The target was a xylose isomerase-like TIM barrel domain-containing protein from an uncultured Aquimarina sp.

Target sequence: MSFNNNYFEGLSQEKSVQKGAAMVDYISLYAKSIGCDVALYNHSGWFGNPYNQIEIIKLLPQHNLQVVYNFHHSHKYIDDFSQLARDISPYLTAVNLNGVSDGGPKIMTIGEGENEKLMIEILLENGYKGPWGILGHVEDKDVKNVLERNLLGLESLE

Starting minibinder sequence: GRPIYFVGPADARFDLDDDDDFDFDFDFDLDPLAIFFDFDDDDDDGDLSVALRPRDDPDLPYALIDFRADDGRLVVDNAEVARPITIDR

Here is the predicted structure of the unmutated complex.
Amino acid sequence: MSFNNNYFEGLSQEKSVQKGAAMVDYISLYAKSIGCDVALYNHSGWFGNPYNQIEIIKLLPQHNLQVVYNFHHSHKYIDDFSQLARDISPYLTAVNLNGVSDGGPKIMTIGEGENEKLMIEILLENGYKGPWGILGHVEDKDVKNVLERNLLGLESLE
Amino acid sequence: GRPIYFVGPADARFDLDDDDDFDFDFDFDLDPLAIFFDFDDDDDDGDLSVALRPRDDPDLPYALIDFRADDGRLVVDNAEVARPITIDR
Repeated sequence: MSFNNNYFEGLSQEKSVQKGAAMVDYISLYAKSIGCDVALYNHSGWFGNPYNQIEIIKLLPQHNLQVVYNFHHSHKYIDDFSQLARDISPYLTAVNLNGVSDGGPKIMTIGEGENEKLMIEILLENGYKGPWGILGHVEDKDVKNVLERNLLGLESLE
Repeated sequence: GRPIYFVGPADARFDLDDDDDFDFDFDFDLDPLAIFFDFDDDDDDGDLSVALRPRDDPDLPYALIDFRADDGRLVVDNAEVARPITIDR
């Protein structure tokens, strides 16, 4: 039997949350044993949906789970970002930035997209005080140049 | 201001210049999570994505790990590390 990125396929929402919470509980117990805290990280699929992550977090209050939010998986939430930001704000511990345009490339340089300035402003408006992460790996590009361009872009936003 | 992190491969090292010398050696032992980790590339996405943050490291780095559940085991599909950088002015 093989599994794919649709580990939750065919399950009701309630069953999916229970299954995800069981696996996160397992990971969290291991993380505790090695001195680490755990946050959920929006990548892709059912688990990458921040609202599904919040349901899991609420089932596991003993783990004090938090959220890391990635802009490059945000394209489907651009229109609702104000609401999303309000809802994840209580859990948000880190944010990874890139430039974002509706329908645009997965990863753009910060400051070159249409939406990242407003998204950053909304997060700050909701009280986010954590770090900004900058993605350093871009296909076929020098890491130092990528970092420098993104730092200039971020500075240009304010 | 606000701390700026670099997010890259777990084994990445770079030196921007003499003033930005930093060490990206994040020693994160994943072996106890499963009897064996198998970096299988049979799809682009993992089933669960988490960040692990060592509580005792004053730099507060974190590992971004994509897991896929495979027959009762966790398989690490991808791993990156976020570390703070110093920006001199």

All structures and binding outcomes described here came from computational prediction, not from measurement.

The first design carried D31->L, which was computed to be roughly neutral. This binder loop position made no steady contact with the target as either aspartate or leucine. Binder R53 gained a hydrogen bond to the backbone of target T93, but the starting sequence remained the reference.

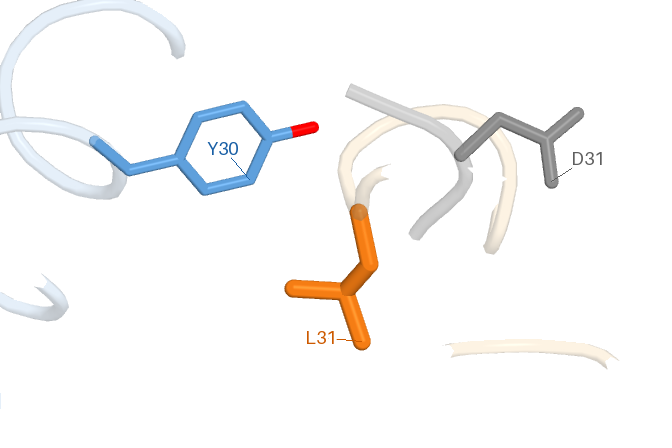
D31->L near target Y30, with the old side chain gray, the new one orange and target residues blue. The close-ups each come from a single predicted structure, whose polar contacts are dashed; some don't hold up in repeat predictions, and the text doesn't count them.

The second design combined F6->Y, F28->I and Y62->P and was computed to be strongly unfavorable. On the binder's first strand, Y6 kept the packing on target V143 and L147 but lost G136. Binder loop residue 28 moved from target C36 to Y26 and Y30, and residue 62, on the third strand, from target A94 to V68. Backbone hydrogen bonds from binder V7 to target G136 and from binder S49 to target Y41 disappeared. Weakened strand pairing was a plausible cause, though no substitution was isolated.

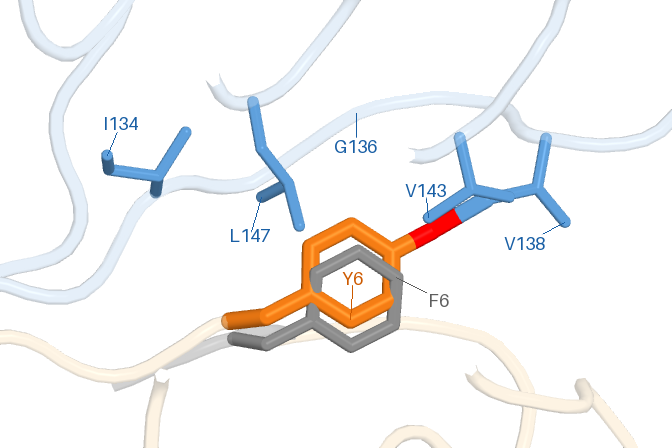
F6->Y beside target I134, G136, V143 and L147.

D44->L was computed to be favorable and became the reference. Neither side chain at this binder loop position touched the target steadily. Elsewhere, binder F39 began packing on target M23, while binder A69 left target Y7. Removing a charge from an aspartate-rich loop may have helped it settle, but the benefit had no direct contact to explain it.

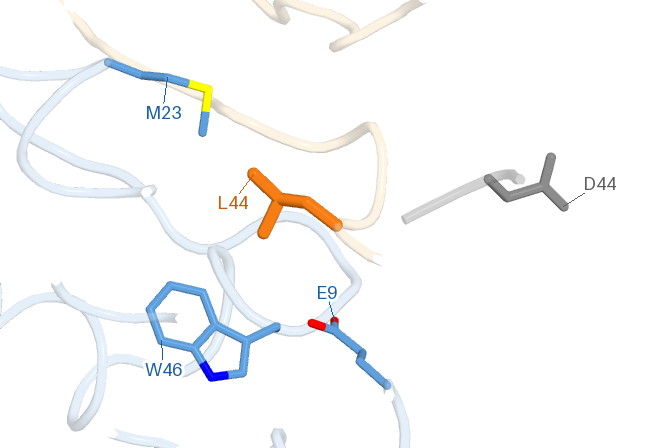
D44->L with target E9, M23 and W46, the old binder overlaid on the new pose.

Together, I4->Q, F24->W and F36->V were computed to be very unfavorable. Binder I4, on the first strand, had packed on target W132 and I134. Glutamine instead touched target P131 and made a backbone hydrogen bond with W132, and binder R2 lost its hydrogen bonds to the backbone of target Y128 and K129. Binder loop positions 24 and 36 had no steady contacts before or after. That made the polar side chain at a hydrophobic site the likeliest culprit, without proving it.

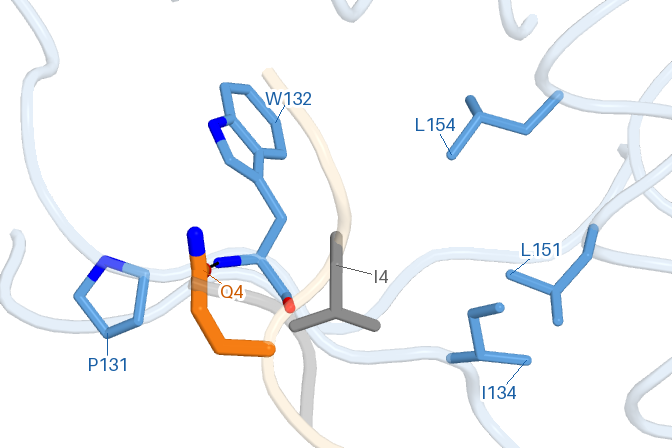
I4->Q among target P131, W132, I134, L151 and L154.

For F6->V, F28->L and R55->K, the computed effect was highly unfavorable, and the binder could not be placed reliably. Binder F6 had covered target G136, V143 and L147, while F28 had no steady contact in the reference. Binder loop residue R55 had formed a salt bridge with target D37 and hydrogen bonds to the backbone of G35 and C36. Valine is much smaller than phenylalanine, and lysine offers fewer hydrogen bond donors than arginine, so either could have contributed.

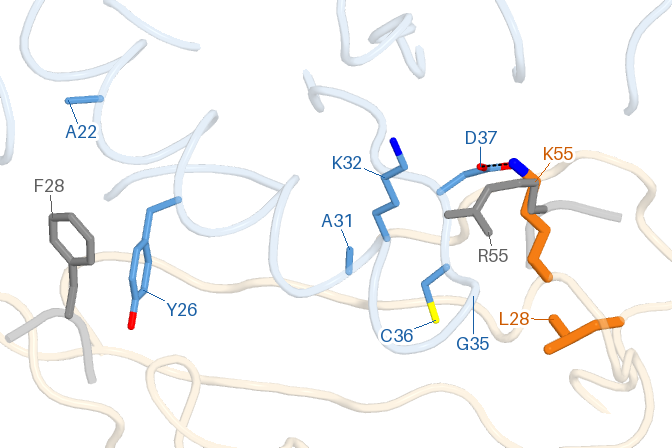
R55->K and F28->L with target Y26, G35, C36 and D37.

The next design, D41->E, was computed to be strongly unfavorable. Binder loop residue D41 had only grazed target K19, and the variant had no dependable bound arrangement. Glutamate keeps the charge and adds just one methylene, so the contacts did not account for an effect this large.

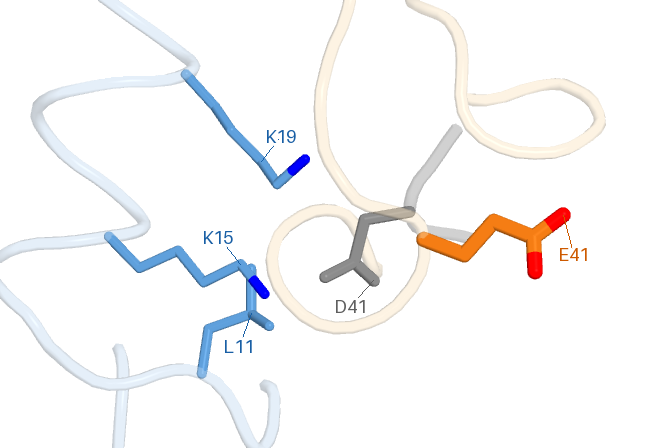
D41->E near target L11, K15 and K19, the variant overlaid on the earlier pose.

With D43->A, the result was computed to be very unfavorable, and the binder's position became uncertain. Binder D43, in the same loop, had merely brushed target E9. Losing so slight a contact between like charges offered no explanation.

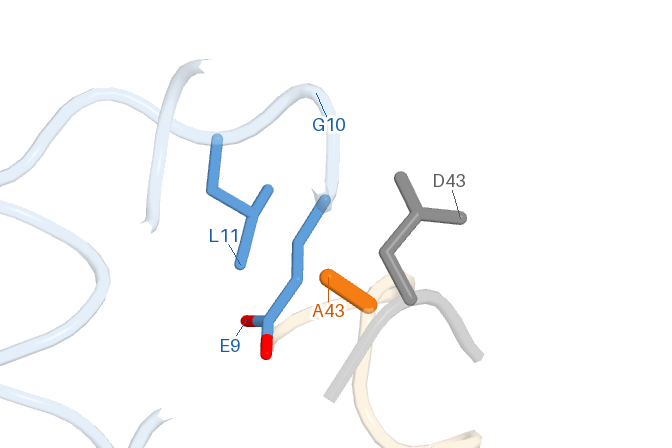
D43->A near target E9, G10 and L11, the variant overlaid on the earlier pose.

F24->V, F26->K and L52->R were jointly computed to be highly unfavorable. Binder L52, on the second strand, had packed on target C36, whereas arginine found no steady partner. The backbone bond between binder S49 and target Y41 also went. Binder loop positions 24 and 26 made no steady contact in either form. A charge probably suited the nonpolar site around target C36 poorly, although the loop substitutions could have mattered too.

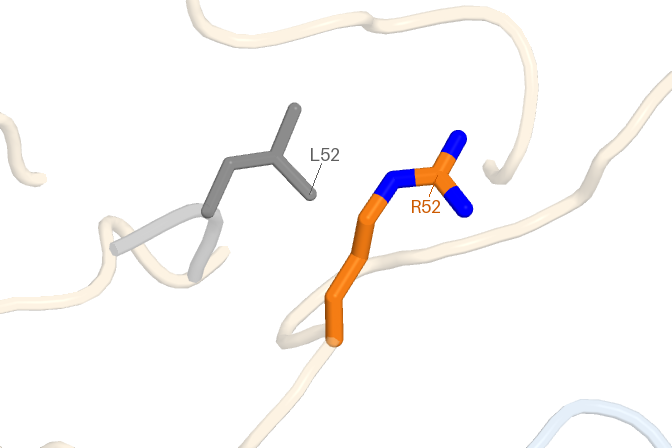
L52->R, the old binder overlaid on the new pose, with no target residue close enough to draw.

On its own, I65->D was computed to be strongly unfavorable. Binder I65, on the third strand, had only lightly touched target Y41. D65 made a backbone hydrogen bond to that tyrosine, but binder D66 lost its hydrogen bond to target H43, and binder V50 and L74 lost packing on target V38 and M23. Aspartate is a poor strand former and may have unsettled the binder's sheet.

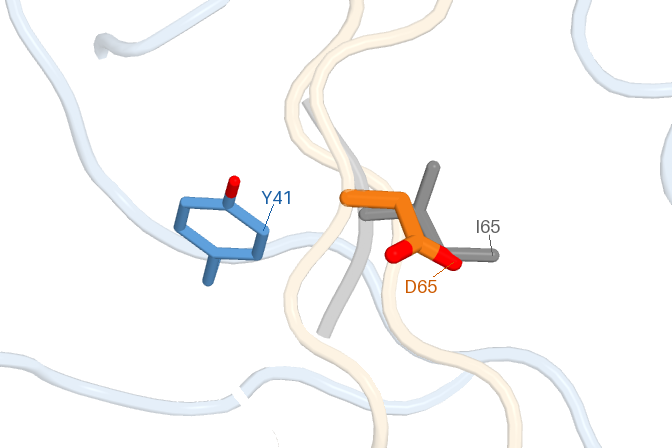
I65->D beside target Y41.

A design with F26->E, D38->Q and D43->K was computed to be about neutral and was not kept. None of the new binder loop side chains contacted the target steadily, and the faint touch between binder residue 43 and target E9 vanished. Aspartate was therefore not essential at 43, at least in this combination, which left the alanine result unexplained.

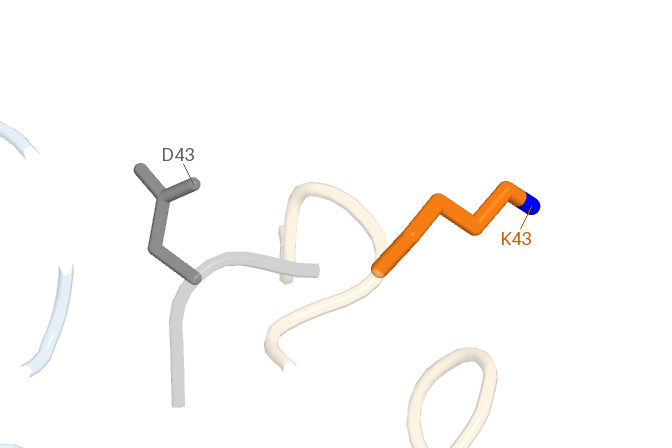
D43->K, the old binder overlaid on the new pose, with no target residue close enough to draw.

Combining F6->T, F24->W and D40->W was computed to be very unfavorable, and no reliable complex emerged. Binder loop residues 24 and 40 had lacked steady contacts, so the clearest loss was the binder F6 ring against target G136, V143 and L147. Tyrosine, valine and threonine had each appeared there in poorly scoring designs. This suggested a preference for phenylalanine, though other substitutions always came along.

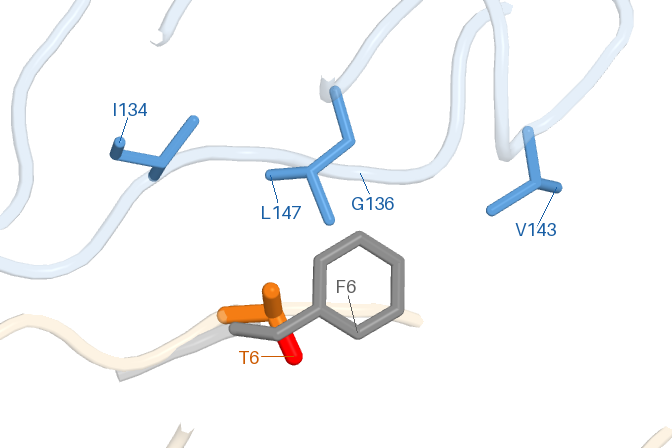
F6->T beside target I134, G136, V143 and L147.

The set Y5->R, A51->L and R53->Y was computed to be highly unfavorable, leaving the binding mode unresolved. All were binder strand residues paired with the target backbone: Y5 with W132 and I134, A51 with A39, and R53 with D37. Binder Y5 had also packed on target P131, and R53 had hydrogen-bonded to target T93. Altering both pairing strands at once may have been too disruptive.

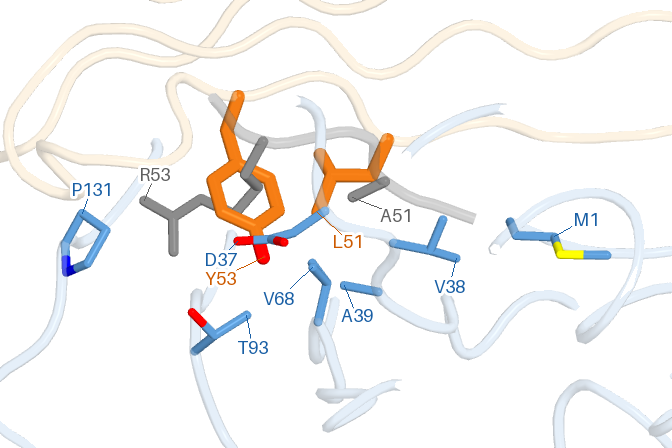
R53->Y and A51->L with target D37, A39, V68, T93 and P131.

F67->Q alone was computed to be strongly unfavorable. From the third strand, binder F67 had packed on target I27, a helix residue that glutamine hardly reached. A polar amide probably made a poor replacement for the ring in these hydrophobic surroundings.

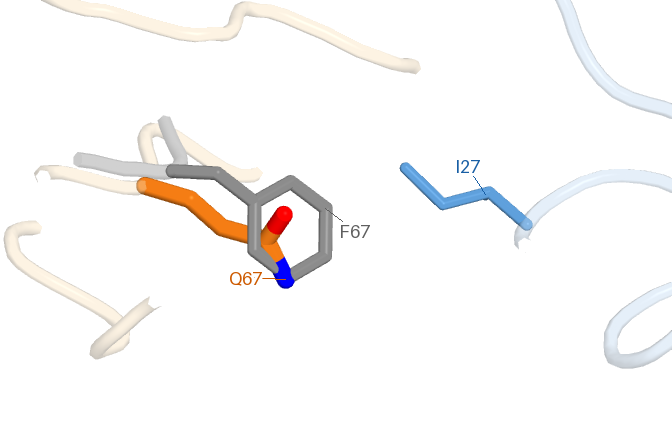
F67->Q beside target I27.

The computed effect of F39->Y was essentially neutral, and the reference stayed. Binder loop residue F39 had packed on target M23, while tyrosine only skimmed target K19. Binder F28 gained packing on target I34 and binder I87 lost target L151, so gains and losses may have roughly balanced.

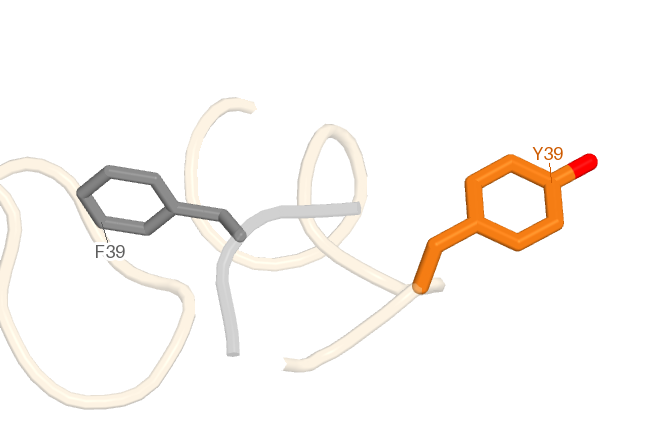
F39->Y, the old binder overlaid on the new pose, with no target residue close enough to draw.

D47->I, V50->F and A51->H, all on the binder's second strand, were computed to be very unfavorable. Binder F50 extended valine's packing on target I27 and V38 to V24, L40 and F47. Binder H51 kept the backbone bond with target A39 and added packing on Y41 and V68. However, binder I47 lost aspartate's slight contact with target S44 and F47, and binder D66 lost its hydrogen bond to target H43. Broader contact did not help, perhaps because the bulkier side chains crowded the paired strands.

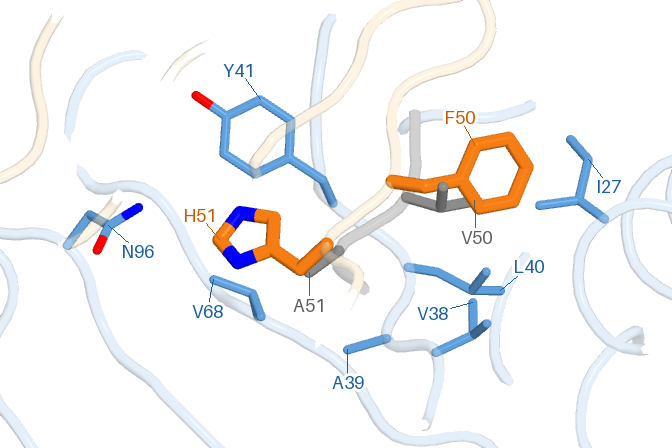
V50->F and A51->H with target I27, V38, A39, L40, Y41 and V68.

G8->V, L30->F and L52->F were computed to be favorable and were carried forward. Binder L52 had packed only on target C36, but F52 spread across target I27, Y30, A31, I34, C36 and V38. Binder loop residue 30, previously without steady contact, now packed on target I34 and C36. On the first strand, binder residue 8 traded a light touch on target H137 for one on G136. Binder F67 no longer packed on target I27, nor binder I85 on target L151. The new rings probably filled the hydrophobic patch between the target's helix and strand, although their separate contributions were unknown.

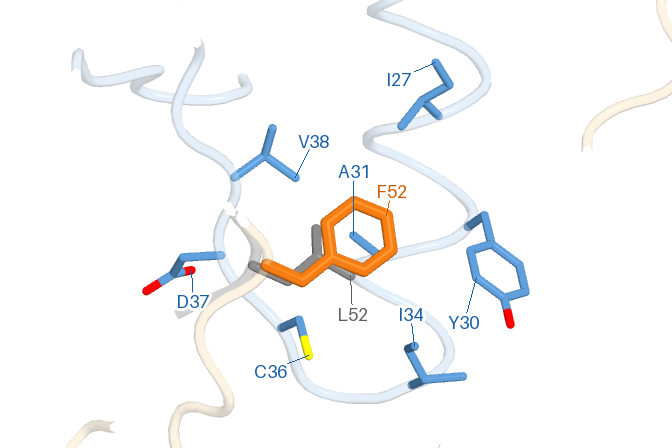
L52->F among target I27, Y30, A31, I34, C36 and V38.

That design was the best overall, with a confidently predicted interface. It differed from the start by G8->V, L30->F, D44->L and L52->F, and in its model binder L44 packed on target Y7 and M23.

Final sequence: GRPIYFVVPADARFDLDDDDDFDFDFDFDFDPLAIFFDFDDDDLDGDLSVAFRPRDDPDLPYALIDFRADDGRLVVDNAEVARPITIDR

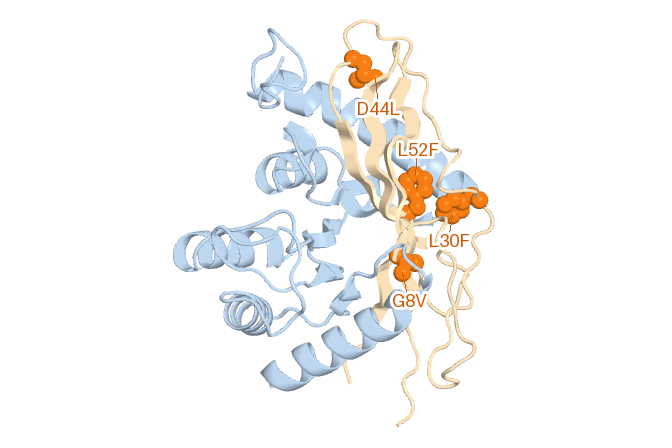
The final complex, with the target pale blue, the binder pale orange and the substituted side chains as orange spheres.

For this target, the predictions favored two stretches of backbone pairing: binder residues 3 to 7 along target W132 to G136, and binder residues 49 to 55 along target G35 to Y41. The first worked best with hydrophobic I4 and F6 facing target W132, I134, V143 and L147. The second worked best with small V50 and A51 and a large F52, joined by binder F30 at target I34 and C36. Binder arginines anchored the edges, R2 on the backbone of target Y128 to G130, R53 on target T93 and R55 on target D37. Leucine was preferred to aspartate at binder position 44.

The predictions argued against polar replacements for binder I65 and F67 and, from combined substitutions only, against polarity at 4 or 52, replacing F6, and extra bulk at 50 and 51. Binder D41->E and D43->A were also disfavored, so a loop residue with little target contact was not necessarily free to change.